**Substitutions in an Antibody Fv Directed at a Phage Head-Tail Adaptor from Streptomyces**

Target, phage head-tail adaptor (Streptomyces): MLLLPTDDVTILTRPEATRDRQNNRVVDWSDAERTTYRARVQFLSSTETEQQGDQVITDLEVFLPPEAVVTAVDQAEVDGVTYRVHGKPQVQRGAGPIAQLDHMRIVLREVTG
Starting Fv (H:, heavy chain; L:, light chain; each numbered sequentially): VH: EVQLQESGPSLVKPSQTLSLTCSVTGDSITENQWSWIRKFPGNKLEYMGYIDYDGNKNYHPSLKSRISITRDTSKNQHYLQLSSVTTEDTATYYCANEDLDYWGEGTLVTVSA VL: DIVLTQSPATLSVTPGDSVSLSCRASQSIYATLHWYQQKSHESPRLLIKYVNTLHSGIPSRFSGSGSGTDFTLSINSVETEDFGMYFCQQDASDNDTFGGGTKLEIK

Predicted structure:
């Protein structure tokens, strides 16, 4: 299992889009509402995240509290690095002889731009 | 300002494939995840599935054998195909973004011999 | 699948009344409950995300509450433009579902 140096994940809620001087749609992420959660962060295996092309993409699998508010259009910041939410956030149900906590599972992909 | 518009035939015969187009203006389809929803007579809504930022699909299990959601990023369009239709597929079909805060106008598709 | 049960099926009121619409989930969906309005011949319109976050442009007479399995949409002082269908929706899992709807109609 791969470990990251921090358990803190900040969700950046996508702000409303505006238009620039050329009438292009622009989202200004500096306006994003930020919410930090204590989370478990893991690297996804290469068989789940590897993409065809010129680069290998390594995604993060993040387990947030199940009440976390996060959407497929939001971003996240982990240890100063910005990621986009990849795919659909899902509540995962715990199971076992001890009541396991449910989690909000998200997948994050680094923003390279 | 984001606008979605469904287009396609309003009448389809049983056993044929229903094919619909969603045209998106005011946003690039690579900046969102896109969904199809249908409303049956009697006001019952059914979420059909979505296509994500990278073109991966997730479909409602009851439709999985018959549904295909695809996209063409150069045309800024995404598509629904539903094969082997019956009269029970008669519904108003909507395209929307994944968060379901932008909806198309909807198009009524009747399946009738 | 997570079943959302809305009640009542129909609610007949006079403009100016305050009302509450119920949505119950078959298992906990935490805060992943959203509310939509659909008037005749229109597309659904998002009212509230995540139980109680009012969507941009929605009048403040709309509010939401609840948690876990029991959720409520409240309309303070119903206006004539508010009559129509109201749906709750959950997206806690890949299998998004909608409630059966509540029709808000004039008495």
């Amino acid at each position: 299992m791969l470990l990251l140096p921090t358990d803190d994940v900040t969700i950046l809620t996508r702000p409303e889009a505006t238009r620039d001087r050329q009438n292009n749609r622009v989202v200004d992420w500096s306006d994003a509402e930020r919410t930090t959660y204590r989370a478990r962060v893991q690297f996804l295996s290469s068989t789940e995240t590897e993409q065809q092309g010129d680069q290998v993409i390594t995604d993060l699998e993040v387990f947030l509290p199940p009440e976390a508010v996060v959407t497929a259009v939001d971003q996240a910041e982990v240890d100063g690095v910005t990621y986009r939410v990849h795919g659909k956030p899902q509540v995962q149900r715990g199971a076992g002889p001890i009541a396991q906590l449910d989690h909000m599972r998200i997948v994050l992909r680094e923003v390279t731009g | 300002e984001v606008q979605l518009q469904e287009s396609g035939p309003s009448l389809v015969k049983p056993s044929q494939t229903l094919s619909l187009t969603c045209s998106v203006t005011g946003d690039s389809i690579t900046e969102n995840q896109w969904s199809w929803i249908r409303k049956f007579p009697g006001n019952k809504l059914e979420y059909m599935g979505y296509i994500d930022y990278d073109g991966n699909k997730n479909y409602h299990p009851s439709l999985k054998s018959r549904i295909s959601i695809t996209r063409d990023t150069s045309k800024n369009q995404h598509y629904l195909q539903l094969s082997s239709v019956t009269t029970e597929d008669t519904a108003t079909y909507y395209c929307a973004n994944e968060d379901l805060d932008y909806w198309g106008e909807g198009t009524l598709v009747t399946v009738s011999a | 699948d997570i079943v959302l049960t809305q009640s009542p099926a129909t609610l007949s009121v006079t403009p100016g009344d305050s009302v509450s619409l119920s949505c119950r989930a078959s298992q906990s969906i935490y805060a992943t409950l959203h509310w939509y309005q659909q008037k005749s011949h229109e597309s659904p319109r998002l009212l509230i995300k995540y139980v109680n976050t009012l969507h941009s442009g929605i009048p403040s007479r709309f509010s939401g509450s609840g948690s876990g399995t029991d959720f409520t949409l409240s309309i303070n002082s119903v206006e004539t433009e508010d009559f129509g269908m109201y749906f709750c929706q959950q997206d806690a899992s890949d299998n998004d579902t909608f409630g059966g709807g509540t029709k808000l109609e004039i008495k």

All structures here are computed models, and binding effects are estimated in silico from a model's interface score; nothing is measured.

1. The substitution D to S at position L:91, in CDR-L3, is predicted to strengthen binding. In the parent, L:D91 only grazes the target's K88 and P89; L:S91 keeps just the slight contact with P89. Elsewhere, L:S56 gains an H-bond to the target's E16, while L:D94 loses one to Q90. Giving up an acid near a lysine would not obviously help, and the contacts do not explain the gain. The mutant becomes the parent.

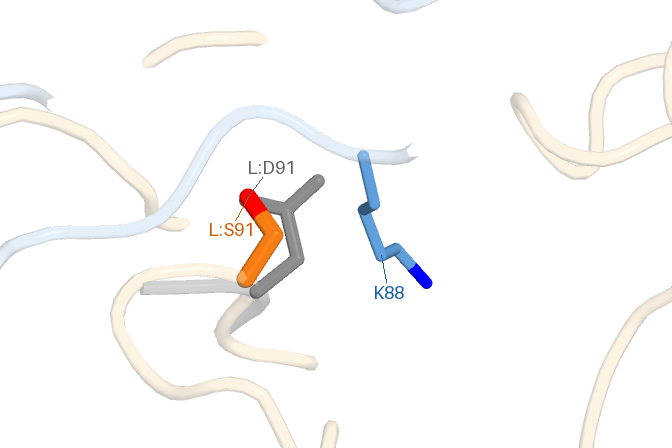
Close-up of D to S at position L:91, with the old side chain in gray, the new one in orange and the target's K88 in blue. In every panel, a dashed line is a polar contact in that particular model; only those that persist from model to model count as bonds in the text.

2. This mutant combines Y to K at position H:53 (CDR-H2), D to S at position H:99 (CDR-H3) and Y to E at position L:30 (CDR-L1). The predicted effect is strongly negative, and the parent is retained. There, H:Y53 packs against R84 and H-bonds to the backbone of A72, H:D99 packs against V73, and L:Y30 covers P66, E67, V91 and D102 while H-bonding to D102. The model places none of the three new side chains reliably, so their contacts cannot be read. One plausible contributor is charge, since L:E30 brings an acid towards the target's E67 and D102, but the three effects cannot be separated.

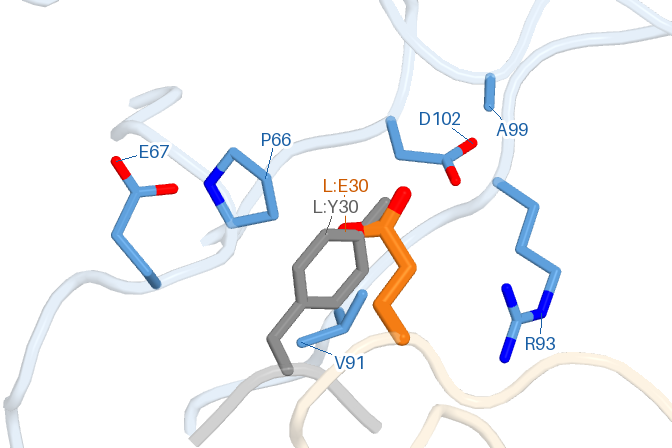
Close-up of Y to E at position L:30, with the target's P66, E67, V91, R93, A99 and D102.

3. N to D at position H:56, in CDR-H2, is superior to the parent by the score. Both side chains touch the target's H86 only lightly. Around them, the backbone of H:E31 gains an H-bond to R14, and packing on V73 passes from H:D99 to H:Y53. A likely reason is charge: an acid suits a neighbourhood containing H86, which can carry a positive charge. H:D56 is carried forward.

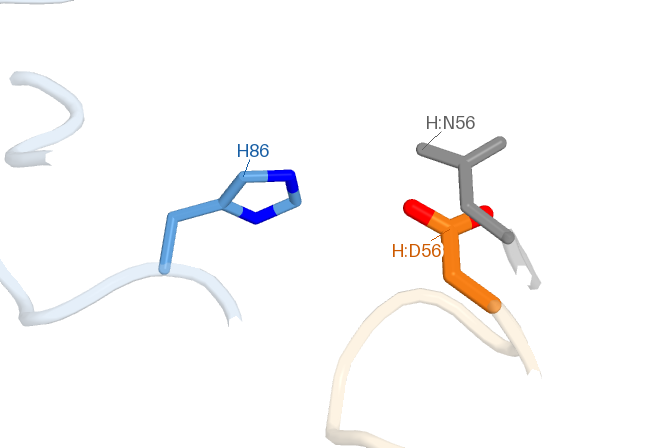
Close-up of N to D at position H:56, with the target's H86.

4. Two substitutions come together here, D to A at position H:101 (CDR-H3) and T to Q at position L:32 (CDR-L1), and the pair is predicted to be helpful. Position H:101 has no steady target contact before or after. L:T32 scarcely reaches the target's M104, whereas L:Q32 packs against it, probably because glutamine is longer. H:Y53 also gains an H-bond to the backbone of V85, though it no longer packs on V73, and L:S56 loses its H-bond to E16. The contacts point towards L:Q32, but neither substitution is tested alone. Both enter the new parent.

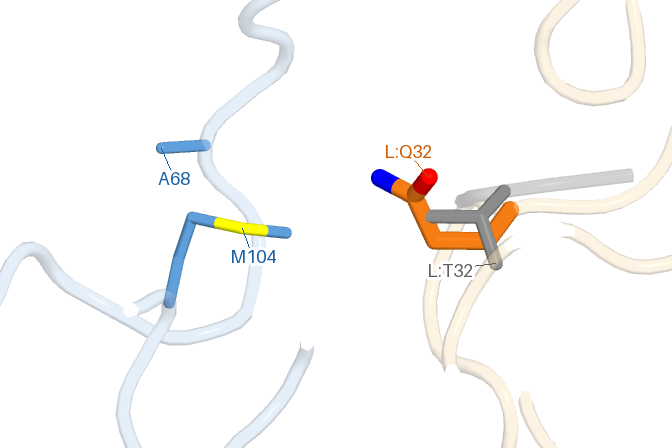
Close-up of T to Q at position L:32, with the target's A68 and M104.

5. Y to F at position L:30 removes a single hydroxyl group, and it is predicted to weaken binding severely. L:F30 still packs against the target's P66, V91 and D102, but the H-bond to D102 disappears, as does the contact with E67. More distant contacts fade too, including the H-bond from L:Q27 to R93. The inference is that the aromatic ring is not enough here and that the polar hydroxyl matters. The parent stands.

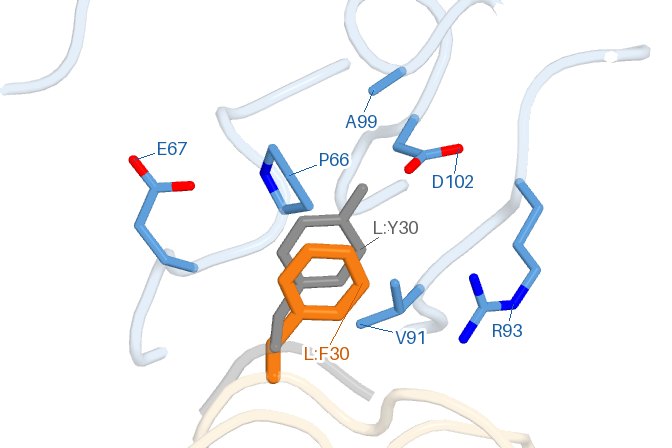
Close-up of Y to F at position L:30, with the target's P66, E67, V91, R93, A99 and D102.

6. The next mutant carries E to L at position H:98 (CDR-H3), N to S at position L:52 (CDR-L2) and D to Q at position L:94 (CDR-L3). Together they have a positive predicted effect. H:E98 packs against the target's A72 and V73, and H:L98 loses that contact; position L:52 has no steady contact in either form. At L:94, the aspartate offers only a backbone H-bond to Q90, while the glutamine H-bonds through its side chain and packs on Q90 as well. Its longer amide side chain is a reasonable match for another glutamine. Nearby, H:D27 gains a salt bridge with R14, and H:Q33 and H:D52 gain H-bonds to the backbone of G87. Credit cannot be divided among the three substitutions, and all are kept in the parent.

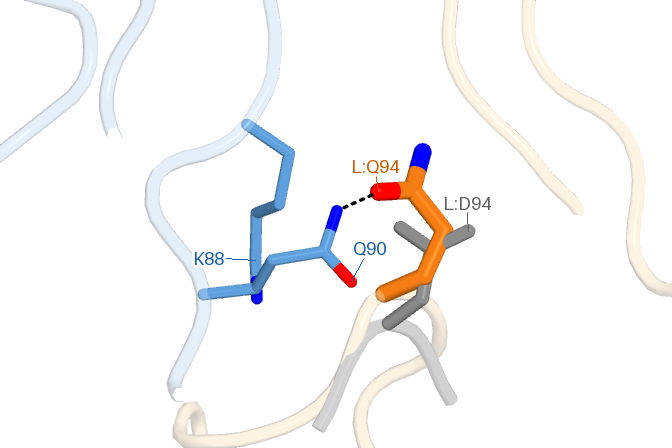
Close-up of D to Q at position L:94, with the target's K88 and Q90.

7. S to V at position L:28, in CDR-L1, is predicted to be harmless, with essentially no change. The contact here is an H-bond from the binder's backbone to the target's R93, and it persists in the mutant. The side chain's polarity therefore seems to matter little. The parent is unchanged.

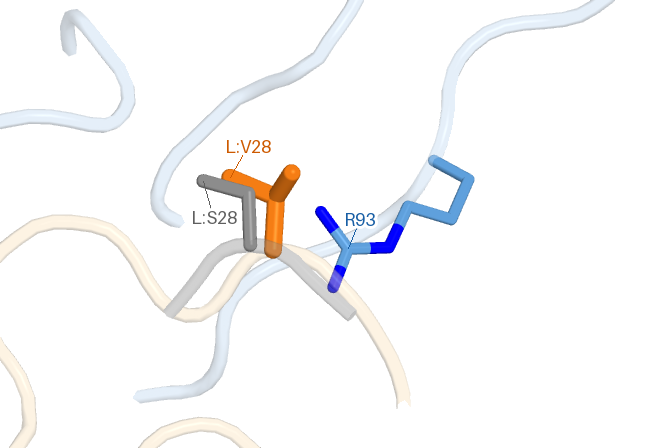
Close-up of S to V at position L:28, with the target's R93.

8. With A to H at position L:92, in CDR-L3, the mutant is inferior to the parent by the score. The backbone-to-backbone H-bond with the target's V91 survives, as does packing on V91. What disappears is the contact of L:Q27 with R93, both its H-bond and its packing. The much larger histidine may disturb its surroundings, though the model does not show this directly. L:A92 stays.

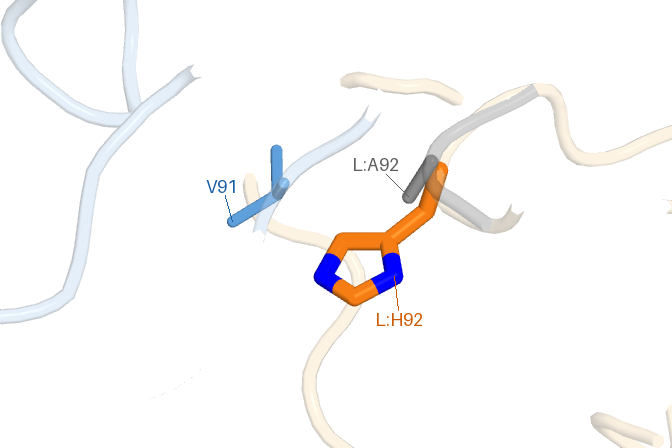
Close-up of A to H at position L:92, with the target's V91.

9. Y to N at position H:53, in CDR-H2, leaves predicted binding about level. H:Y53 packs against the target's R84 and H86; the smaller H:N53 merely brushes R84, V85 and H86. H:D52 loses its H-bond to the backbone of G87, but H:E1 gains a salt bridge with R19 and H:D54 packs on H86. These gains may offset the losses. The parent keeps its tyrosine.

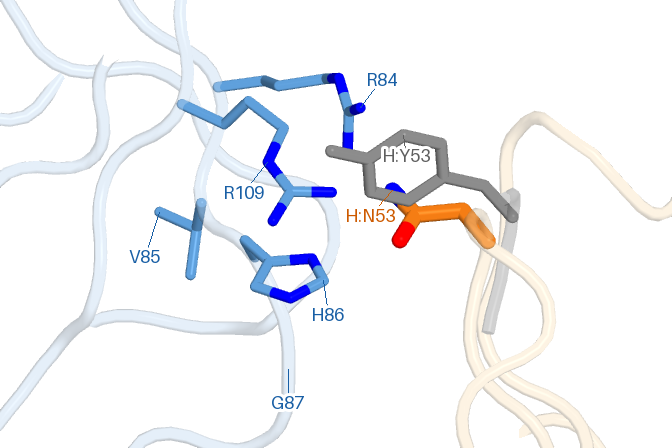
Close-up of Y to N at position H:53, with the target's R84, V85, H86, G87 and R109.

10. D to F at position H:99 (CDR-H3), Y to R at position L:30 (CDR-L1) and S to R at position L:91 (CDR-L3) are combined in this mutant, which is predicted to be very harmful. In the parent, H:D99 packs against T71, A72 and V73, L:Y30 makes its usual contacts around D102, and the backbone of L:S91 H-bonds to K88. None of the replacements has a trustworthy modelled position. L:R91 would add positive charge near the target's K88, which may contribute, but the substitutions are not separated. The parent remains.

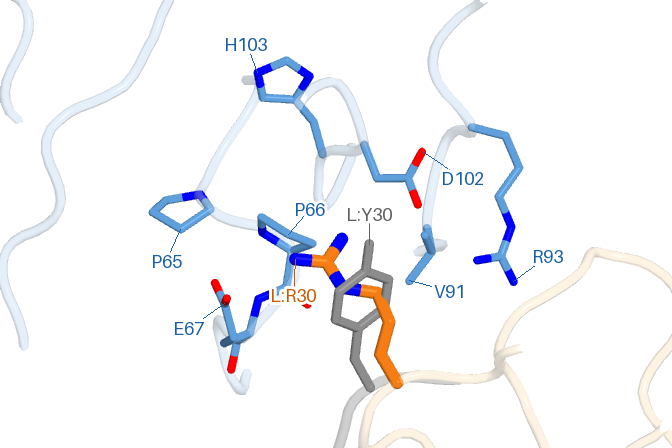
Close-up of Y to R at position L:30, laid onto the earlier design's pose, with the target's P65, P66, E67, V91, R93, D102 and H103.

11. This mutant joins Y to H at position H:53 (CDR-H2) with S to P at position L:91 and A to F at position L:92 (both CDR-L3). It is predicted to weaken binding. H:H53 packs on and H-bonds to the target's R84 but loses H86, and L:P91 retains the backbone H-bond to K88. L:F92 packs on V91 and R93, yet the backbone pairing with V91 is gone. H:Q33 and H:D52 also lose their H-bonds to the backbone of G87. The bulk of phenylalanine may be what disrupts the pairing, although the combination leaves this open. None of the three is adopted.

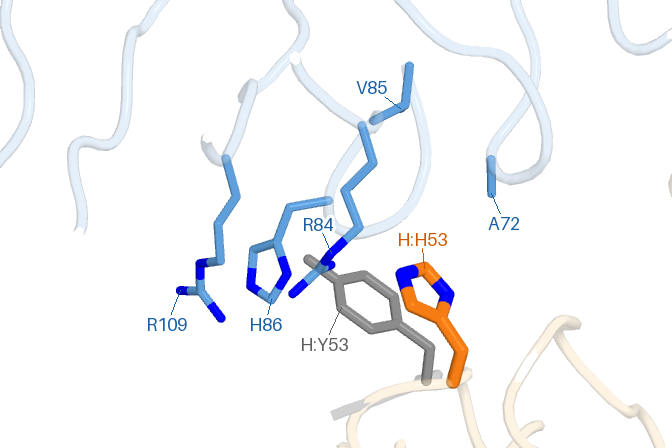
Close-up of Y to H at position H:53, with the target's A72, R84, V85, H86 and R109.

12. D to Y at position H:52 (CDR-H2), L to S at position H:100 and Y to R at position H:102 (both CDR-H3) are made together, with a strongly negative predicted effect. H:Y52 packs on the target's G87 and K88 and H-bonds to the backbone of K88, replacing the aspartate's H-bond to the backbone of G87. H:S100 loses the leucine's packing on R14 and V73, and H:R102 loses the tyrosine's H-bond to R25. Like charges at H:R102 and R25 offer one possible reason, but the shares are unknown. The parent is retained.

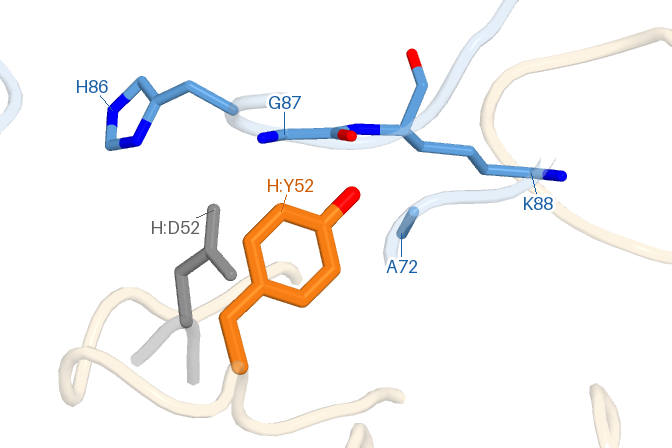
Close-up of D to Y at position H:52, with the target's A72, H86, G87 and K88.

13. Here D to Q at position H:54 (CDR-H2), L to M at position H:100 (CDR-H3) and Q to L at position L:94 (CDR-L3) occur together, and the mutant is inferior by the score. H:Q54 still reaches the target's H86 and R109, but an H-bond replaces the salt bridge with R109. H:M100 keeps R14 and loses V73, while L:L94 gives up Q90 and packs on K88. Loss of the negative charge opposite R109 is a likely, though unisolated, cost. The parent does not change.

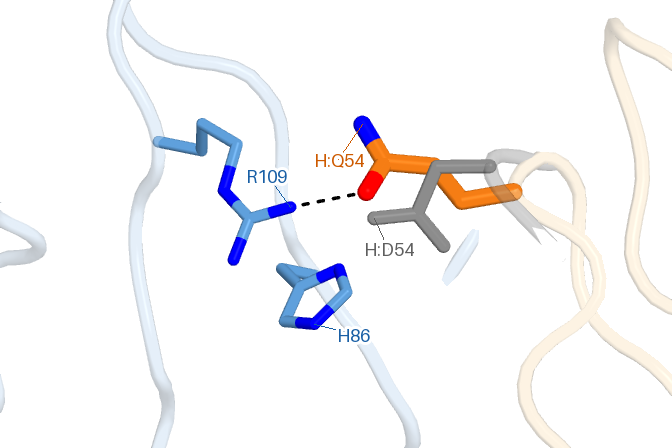
Close-up of D to Q at position H:54, with the target's H86 and R109.

14. S to D at position L:56, in CDR-L2, is predicted to make no real difference. L:S56 barely meets the target's E16, and L:D56 places a like charge close to it. That would normally be unfavourable, but so marginal a contact may carry little weight. The serine stays in the parent.

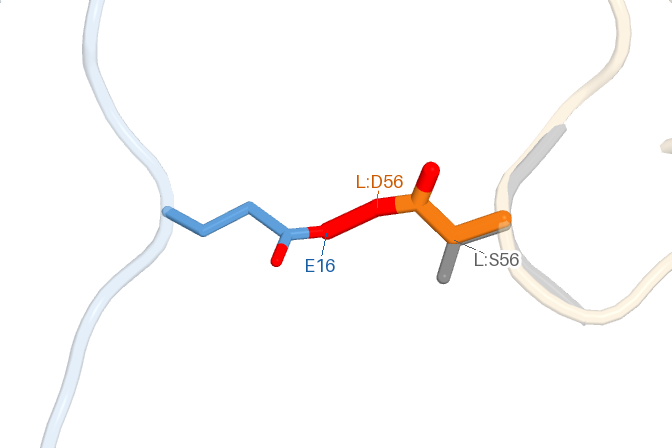
Close-up of S to D at position L:56, with the target's E16.

15. S to V at position L:91, in CDR-L3, is about equal to the parent by the score. The binder's backbone H-bond to the target's K88 is preserved, which suggests that the serine hydroxyl is dispensable. L:Q32 also gains H-bonds to the backbones of P66 and A68, without a predicted net benefit. The substitution is not carried forward.

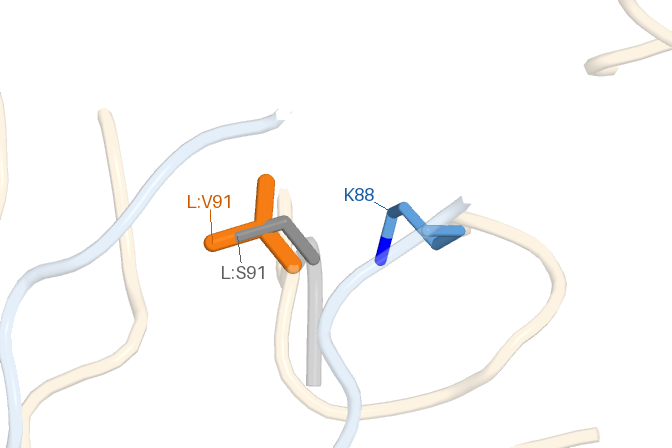
Close-up of S to V at position L:91, with the target's K88.

The overall best is the mutant from paragraph 6, which also holds the substitutions carried from paragraphs 1, 3 and 4. It is predicted to be far superior to the starting Fv.

Final Fv (H: and L: chains): VH: EVQLQESGPSLVKPSQTLSLTCSVTGDSITENQWSWIRKFPGNKLEYMGYIDYDGDKNYHPSLKSRISITRDTSKNQHYLQLSSVTTEDTATYYCANLDLAYWGEGTLVTVSA VL: DIVLTQSPATLSVTPGDSVSLSCRASQSIYAQLHWYQQKSHESPRLLIKYVSTLHSGIPSRFSGSGSGTDFTLSINSVETEDFGMYFCQQSASQNDTFGGGTKLEIK

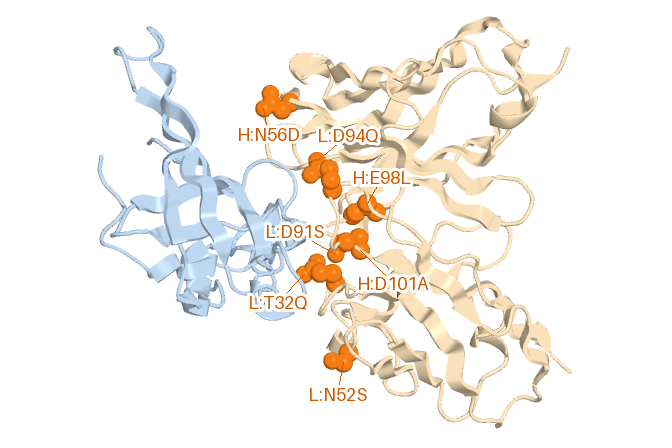
The whole final complex, with the target in pale blue, the binder in pale orange and the side chains that differ from the start as orange spheres.

**What this target wants from a binder**

The predictions favor an acidic heavy chain against a basic patch on the target. H:D27 pairs with R14, H:D54 with R109 and H86, and H:D56 with H86. Aspartate at H:56 is supported by a single substitution; the case for H:D54 rests on a combined mutant. In CDR-H3, H:L100 packs on R14 and V73 and H:Y102 H-bonds to R25, so a hydrophobic and a tyrosine look suitable there, again from combined evidence only.

On the light chain, L:Y30 is the clearest requirement: it needs both ring and hydroxyl, since phenylalanine alone is predicted to be very costly. L:92 favors small alanine beside V91. Glutamine appears to suit L:94, facing Q90, and L:32, facing M104, though neither is isolated. L:D96 forms a salt bridge with K88 in the model but is never varied.

Some positions look tolerant. L:28 accepts valine, L:91 accepts serine or valine, L:56 accepts aspartate, and H:53 accepts asparagine. The predictions advise against changing L:Y30 or enlarging L:92, and suggest caution about adding positive charge near R25 or K88.